# Mutating a nanobody against cytochrome c

The binder covers a helical surface on cytochrome c from Alphaproteobacteria, where alanines and other nonpolar side chains lie between positively charged arginines. All structures and binding effects described here are predictions, and none has been measured.

Target sequence: MMTAVLLTAPANAFDVMRPDYGGRVEQYQARLARAEARGEQIRIGPTECDSSCTLYLAAHNSCVSEGAVFGFHAPWFGGPDGGVVDPRMTAVFAAHYKPALRQAFLAHVRRNGNQAPGPMLRITGRQLAAYGYRLC

Starting nanobody (VHH), 114 residues: QVQLQESGGGLVQAGGSLRLSCAASGSGFEKYVVGWYRQAPGKQREFVAISFETYISYAGSVKGRFTISRDNAKNTVYLQMNSLEPEDTAVYYCNVVTIIAEYWGQGTQVTVSA

Predicted complex (target, then binder):
Amino acid sequence: MMTAVLLTAPANAFDVMRPDYGGRVEQYQARLARAEARGEQIRIGPTECDSSCTLYLAAHNSCVSEGAVFGFHAPWFGGPDGGVVDPRMTAVFAAHYKPALRQAFLAHVRRNGNQAPGPMLRITGRQLAAYGYRLC
Amino acid sequence: QVQLQESGGGLVQAGGSLRLSCAASGSGFEKYVVGWYRQAPGKQREFVAISFETYISYAGSVKGRFTISRDNAKNTVYLQMNSLEPEDTAVYYCNVVTIIAEYWGQGTQVTVSA
């Protein structure tokens, strides 16, 4: 009788469940674009999400775990040994954030001047709820 | 999709001024990261100026001489270039970045004669 009543499509989600320390911005923007085109929810699990990984916060249908830890810093020219803050990419990162987080990010960047890499601004998923982000 | 149309380039003598404009299509212009870049022959494209809300930044070589501004009602970004030098000779590109994509104009030539 009840053979097909509970058939549902699988959840359409992209999960960040392992530490993601960022990388090339283009890679993250492409993944964002793919998620938007496919209607995927981007879900940030209880793990570390730093630098370019934080760009996933721009997904319209995203959620964050309370235990997630996000690391924000200004992007820079050069390799892992450091360089000069990249103003273009700084503006691009800021544009990915909701207004209150954006203001906190840009204030953090201003406090650290042109030095890169600078210290990360670390914010938990629970704290991001106060910035208007949805908890999973 | 965003389409960009630059205008205002031309030939000017050193010490002169020029104002570049870039009109963008689409909605949500106030949320875009907008900027100007330039490329001289045989050189890499280089940053000139960027504007996003209250965040504005300039390349060191143009600071104090160039001013970026925007008119969100007209979907237009401007570059006012004063005290032009021959070293400012380049193709100037408008750039817009959205959350998921980056767009470039076709460029406008600026030539500064000695």

Residues are numbered sequentially along each chain, without an antibody numbering scheme. The binder's CDR1 and CDR2 loops lie over the target's stretch from Pro87 to Ala95, with CDR2 reaching on to Arg102 and Leu106. CDR3 extends toward the target's Leu32, Ala33 and His96, while framework residues Tyr37 and Phe47 meet the target's Arg88 and Pro87, respectively. Each candidate is built on and compared with the baseline, the best design so far.

1. V34A leaves predicted binding about the same. This CDR1 position makes no steady contact with the target as either valine or alanine, which may be why trimming it matters so little. The starting design remains the baseline.

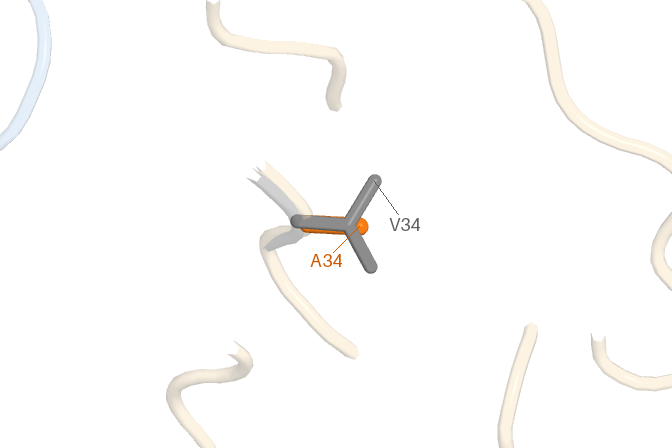
V34A, with no target residue near enough to draw; close-ups show the old side chain in gray, the new one in orange and target residues in blue. These views use one predicted model apiece and draw its polar contacts as dashes; a bond that most other predictions lack is treated as absent in the text.

2. F52W is computed to be strongly unfavorable. Phe52, in CDR2, rests against the target's Ala94, Ala95 and Arg102, and with tryptophan there the model cannot place the binder reliably. Alanines offer a flat ring a close nonpolar surface, but the larger indole may not fit the same space.

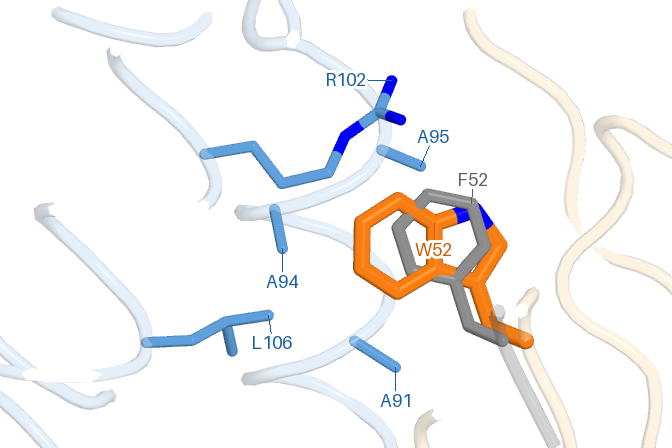
F52W beside the target's Ala91, Ala94, Ala95, Arg102 and Leu106.

3. F52V underperforms in silico, and the binding pose again becomes uncertain. Valine is nonpolar but probably too short to span the target's Ala94, Ala95 and Arg102 as phenylalanine does. With both a larger and a smaller residue faring worse, shape seems to matter here as well as hydrophobicity.

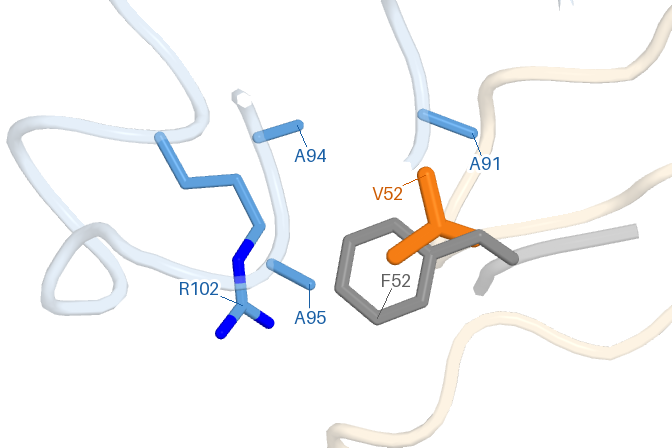
F52V with the target's Ala91, Ala94, Ala95 and Arg102.

4. F52Y/S57T is predicted to bind worse. Tyrosine adds a hydroxyl to the ring lying on the target's alanines, and threonine adds a methyl group where Ser57, also in CDR2, touches the target's Pro87. Either addition could crowd a close fit, but no dependable pose emerges to show which.

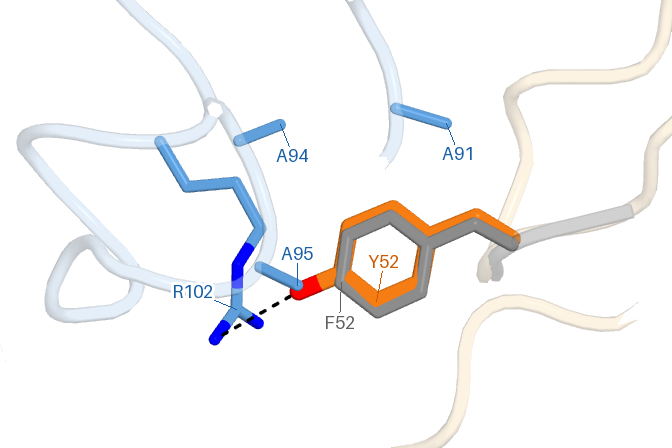
F52Y near the target's Ala91, Ala94, Ala95 and Arg102.

5. With Y55F/T98S, the modelled interaction gets much weaker. In the baseline, CDR2's Tyr55 lies against the target's Thr90, Ala91 and Leu106, while CDR3's Thr98 only grazes the target's Gln29 and His96. The candidate has no reliable pose. The missing tyrosine hydroxyl could matter, although it has no identified hydrogen bond and the mutation at 98 may be responsible instead.

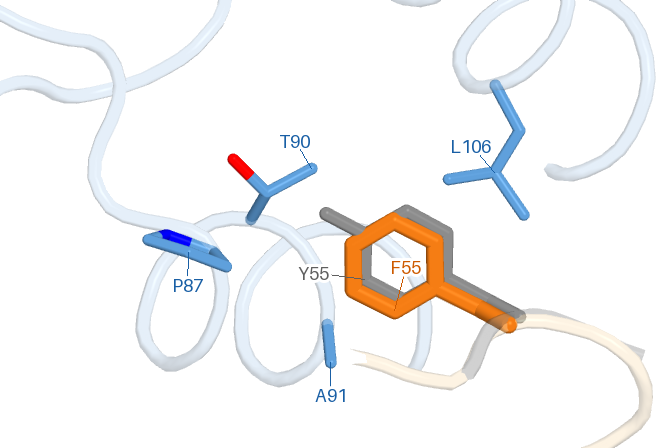
Y55F among the target's Pro87, Thr90, Ala91 and Leu106.

6. F52V/Y55D is far less likely to bind, by the model. It removes both CDR2 rings that cover the target's alanines and Leu106, and the binder's position is left unresolved. The drop exceeds that of F52V alone, suggesting that a short, charged aspartate is a poor substitute for Tyr55 on this largely nonpolar patch.

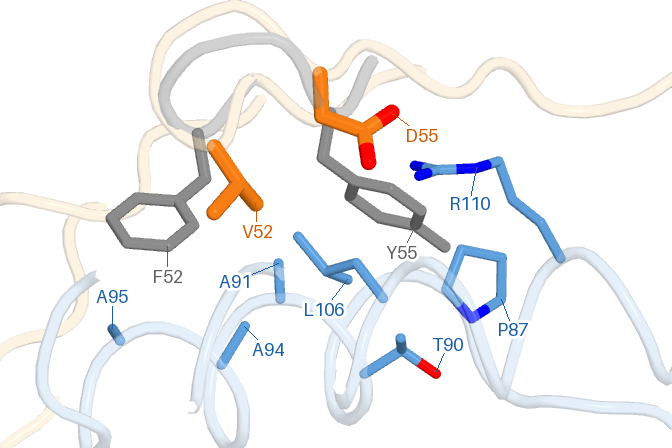
F52V/Y55D laid onto the baseline pose, with target residues including Thr90, Ala91, Ala94, Ala95 and Leu106.

7. V33T/I50E underperforms by a wide margin in silico. Val33 in CDR1 contacts the target's Ala91 and Val92, and Ile50 in CDR2 contacts the target's Arg88 and Ala91. The replacements yield no trustworthy pose. Glutamate might seem a natural partner for Arg88, but burying polar groups against Ala91 would cost them their water, a plausible reason for the pair's result.

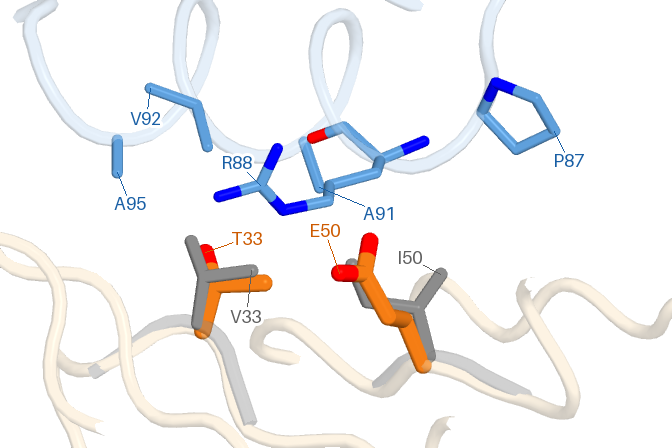
V33T/I50E laid onto the baseline pose, near the target's Pro87, Arg88, Ala91 and Val92.

8. V34A/T98R is computed to be favorable and becomes the baseline. Neither Ala34 nor Arg98 touches the target steadily, but the neighboring CDR3 contacts shift. Ile100 exchanges the target's Leu32 for Gln29, and Ile99 loses its backbone hydrogen bond to the target's His96. Since V34A alone was neutral, Arg98 probably contributes, by itself or together with Ala34, perhaps by repositioning the loop.

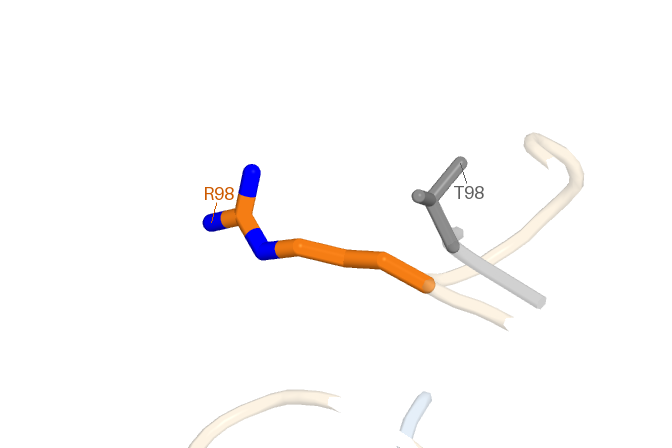
T98R, with no target residue close enough to be drawn.

9. I99Y weakens the modelled interaction. In the new baseline, CDR3's Ile99 leans on the target's His96 and makes a backbone hydrogen bond to the target's Gln29. Tyr99 gives up both and meets the target's Leu32 instead. The longer aromatic side chain apparently sits differently, and its new contact does not seem to repay the loss.

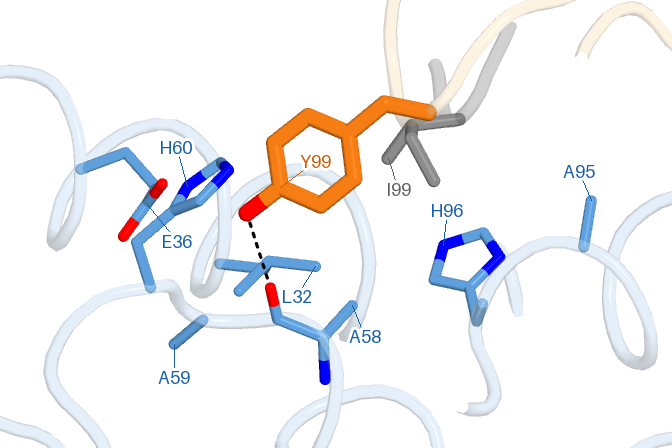
I99Y with target residues including Leu32, Ala58, Ala95 and His96.

10. Y55R is predicted to bind much worse, and the model no longer settles on a pose. This single mutation isolates the importance of Tyr55. A flexible, charged chain probably cannot reproduce the ring's fit against the target's Thr90, Ala91 and Leu106, and the target's nearby Arg110 may also repel it.

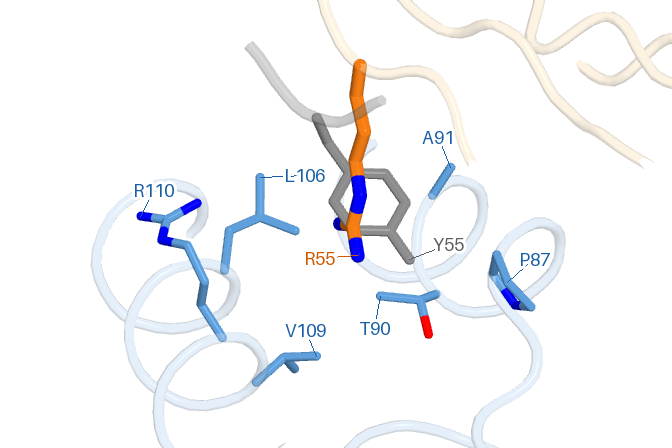
Y55R near the target's Thr90, Ala91, Leu106, Val109 and Arg110.

11. Y55W/I99L is computed to be highly unfavorable. Tryptophan enlarges the ring facing the target's Ala91 and Leu106, while leucine moves the branch point of the side chain on the target's His96. With the pose in doubt, their effects cannot be separated, but keeping one position aromatic and the other aliphatic is evidently not enough.

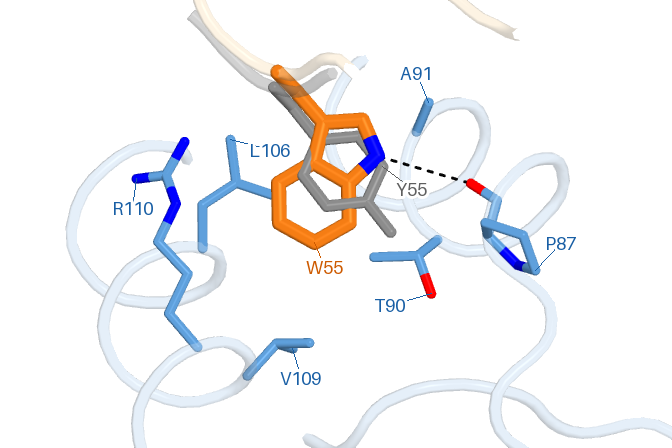
Y55W beside the target's Pro87, Thr90, Ala91 and Leu106.

12. T54S/S57A/E102S outperforms the baseline in silico, and all three mutations are carried forward. In CDR2, Ser54 keeps the hydrogen bond that threonine made to the target's Arg110, and Ala57 still touches the target's Pro87, a nonpolar ring that suits a methyl group. In CDR3, the binder's Glu102 had formed a salt bridge with the target's Arg88, which serine only brushes. That bridge is dispensable in this combination, but the contacts do not reveal which mutation brings the gain.

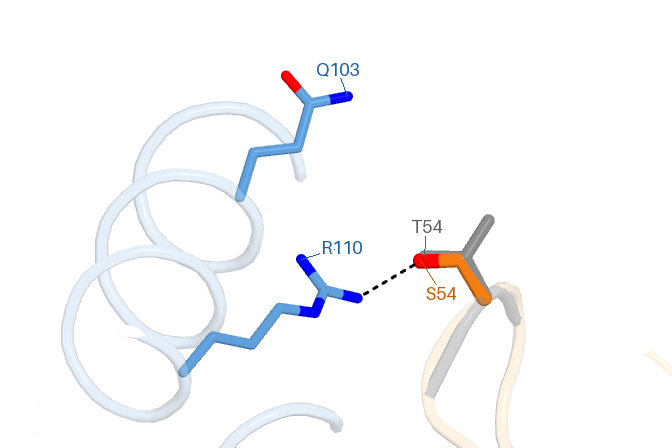
T54S with the target's Gln103 and Arg110.

13. S54R makes binding less likely, by the model. Ser54's hydrogen bond to the target's Arg110 disappears, and Arg54 finds no lasting partner. CDR3's Val97 also loses touch with the target's Val92. A small hydroxyl side chain can accept a hydrogen bond from arginine, whereas another arginine cannot and probably adds repulsion.

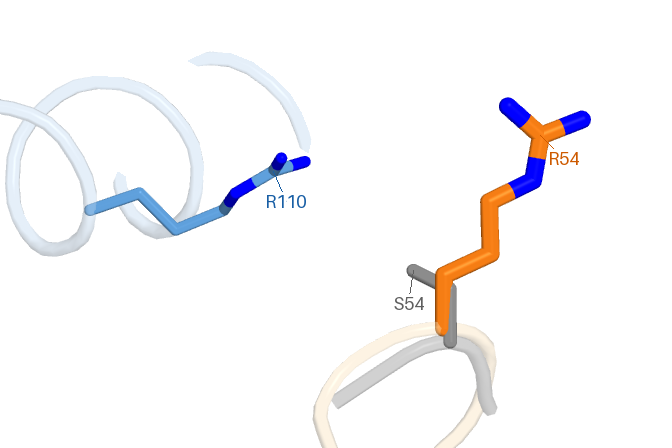
S54R and the target's Arg110.

14. For V33I/I50M/Y55M, the modelled interaction is far weaker. In the baseline, these binder positions together cover the target's Pro87, Arg88, Thr90, Ala91, Val92 and Leu106, and after mutation no credible pose is found. All three replacements are hydrophobic, which again suggests that this surface selects for shape, though no single mutation can be blamed.

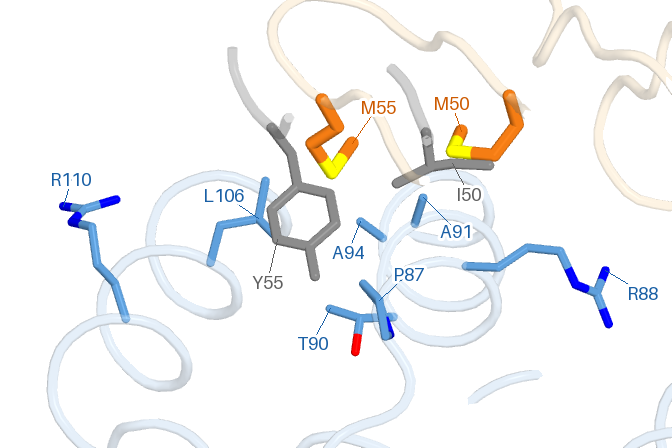
I50M and Y55M with target residues including Pro87, Arg88, Thr90, Ala91 and Leu106.

15. I50H is predicted to bind far worse. Ile50 sits against the target's Pro87 and Arg88 in the baseline, and histidine leaves the binder's placement uncertain. A flat, polar ring probably fills this space less well than a branched hydrocarbon. The earlier candidates with glutamate or methionine here also fit a preference for isoleucine, although they carried other mutations.

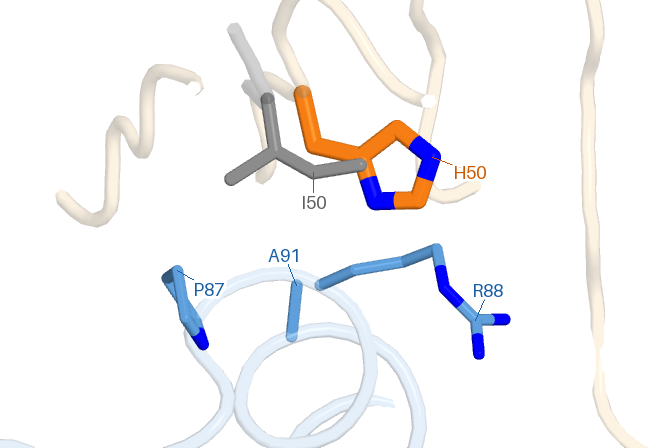
I50H next to the target's Pro87, Arg88 and Ala91.

16. E53D strengthens the modelled interaction and joins the baseline. Like glutamate, this CDR2 aspartate lies against the target's Arg102 and forms a salt bridge with it, but it adds a hydrogen bond to the target's Gln103. Neighboring Ser54 gains a backbone hydrogen bond to the target's Arg110, while Val97 loses contact with the target's Val92. Shortening the acid by one carbon appears to seat the loop better against this polar edge.

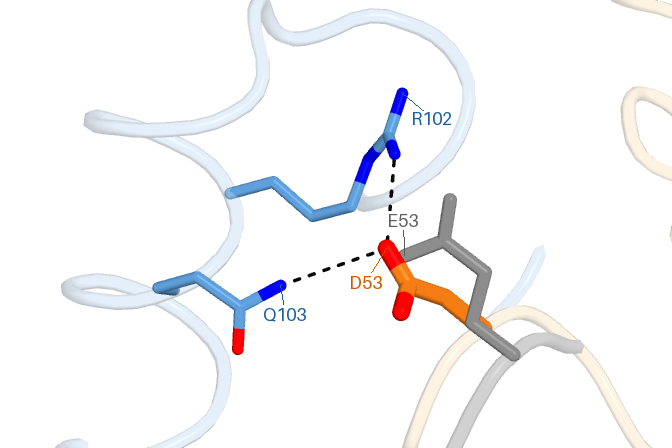
E53D with the target's Arg102 and Gln103.

17. V33E/F52I/I100R underperforms heavily in silico. Glu33 keeps the target's Ala91 but loses Val92. Ile52 leaves the target's Ala94, Ala95 and Arg102 for Thr90, Ala91 and Leu106, and Arg100 trades the target's Gln29 for Leu32 while keeping Ala33. Asp53 now reaches the target's Leu106, and Tyr55 moves off Pro87 toward Val109 and Arg110. The target's Arg88 loses Ile50 and its hydrogen bond with Tyr37. Together, the mutations seem to slide CDR2 along the surface into a poorer fit.

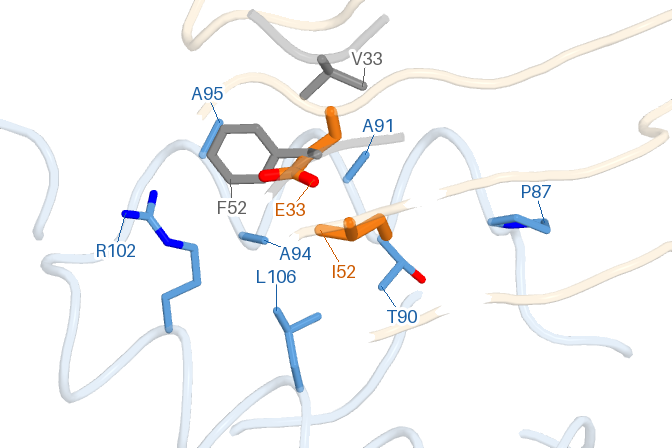
V33E/F52I among target residues including Thr90, Ala91, Ala94, Ala95, Arg102 and Leu106.

The best design overall is candidate 16, which carries V34A/E53D/T54S/S57A/T98R/E102S. It is predicted to bind far better than the starting nanobody, and its interface is modelled with confidence.

Final sequence: QVQLQESGGGLVQAGGSLRLSCAASGSGFEKYVAGWYRQAPGKQREFVAISFDSYIAYAGSVKGRFTISRDNAKNTVYLQMNSLEPEDTAVYYCNVVRIIASYWGQGTQVTVSA

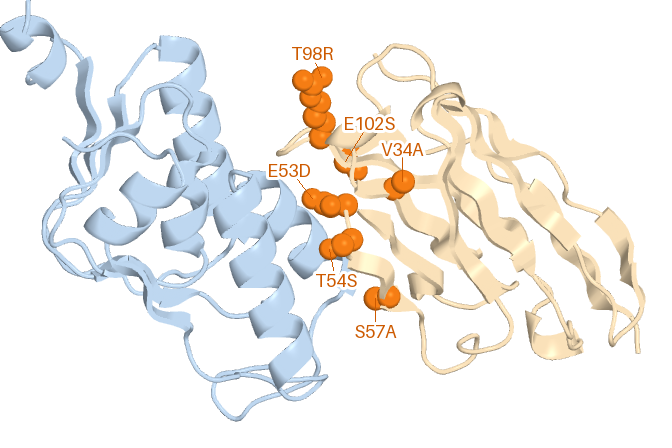
The final complex, with the target in pale blue, the binder in pale orange and the side chains that differ from the start as orange spheres.

For this target, the predictions favor a closely fitted, largely nonpolar core. The binder's Phe52 covers the target's Ala94, Ala95 and Arg102, Tyr55 spans Pro87, Thr90, Ala91 and Leu106, and Ile50 meets Pro87 and Arg88. Single mutations support keeping each of these, along with Ile99 on the target's His96. The binder's Val33, Tyr37, Phe47, Ala57 and Ile100 complete the interface, though none was varied alone.

At the edge, the model prefers short polar side chains: aspartate at binder position 53 for the target's Arg102 and Gln103, and a small hydroxyl residue at 54 for its Arg110. The gain with V34A/T98R suggests that positions without steady contacts are also worth varying, and the salt bridge to the target's Arg88 need not be kept. The predictions argue against resizing the CDR2 rings, putting charged or more polar residues into the core, enlarging Ile99 to tyrosine, and placing a positive charge beside the target's Arg110.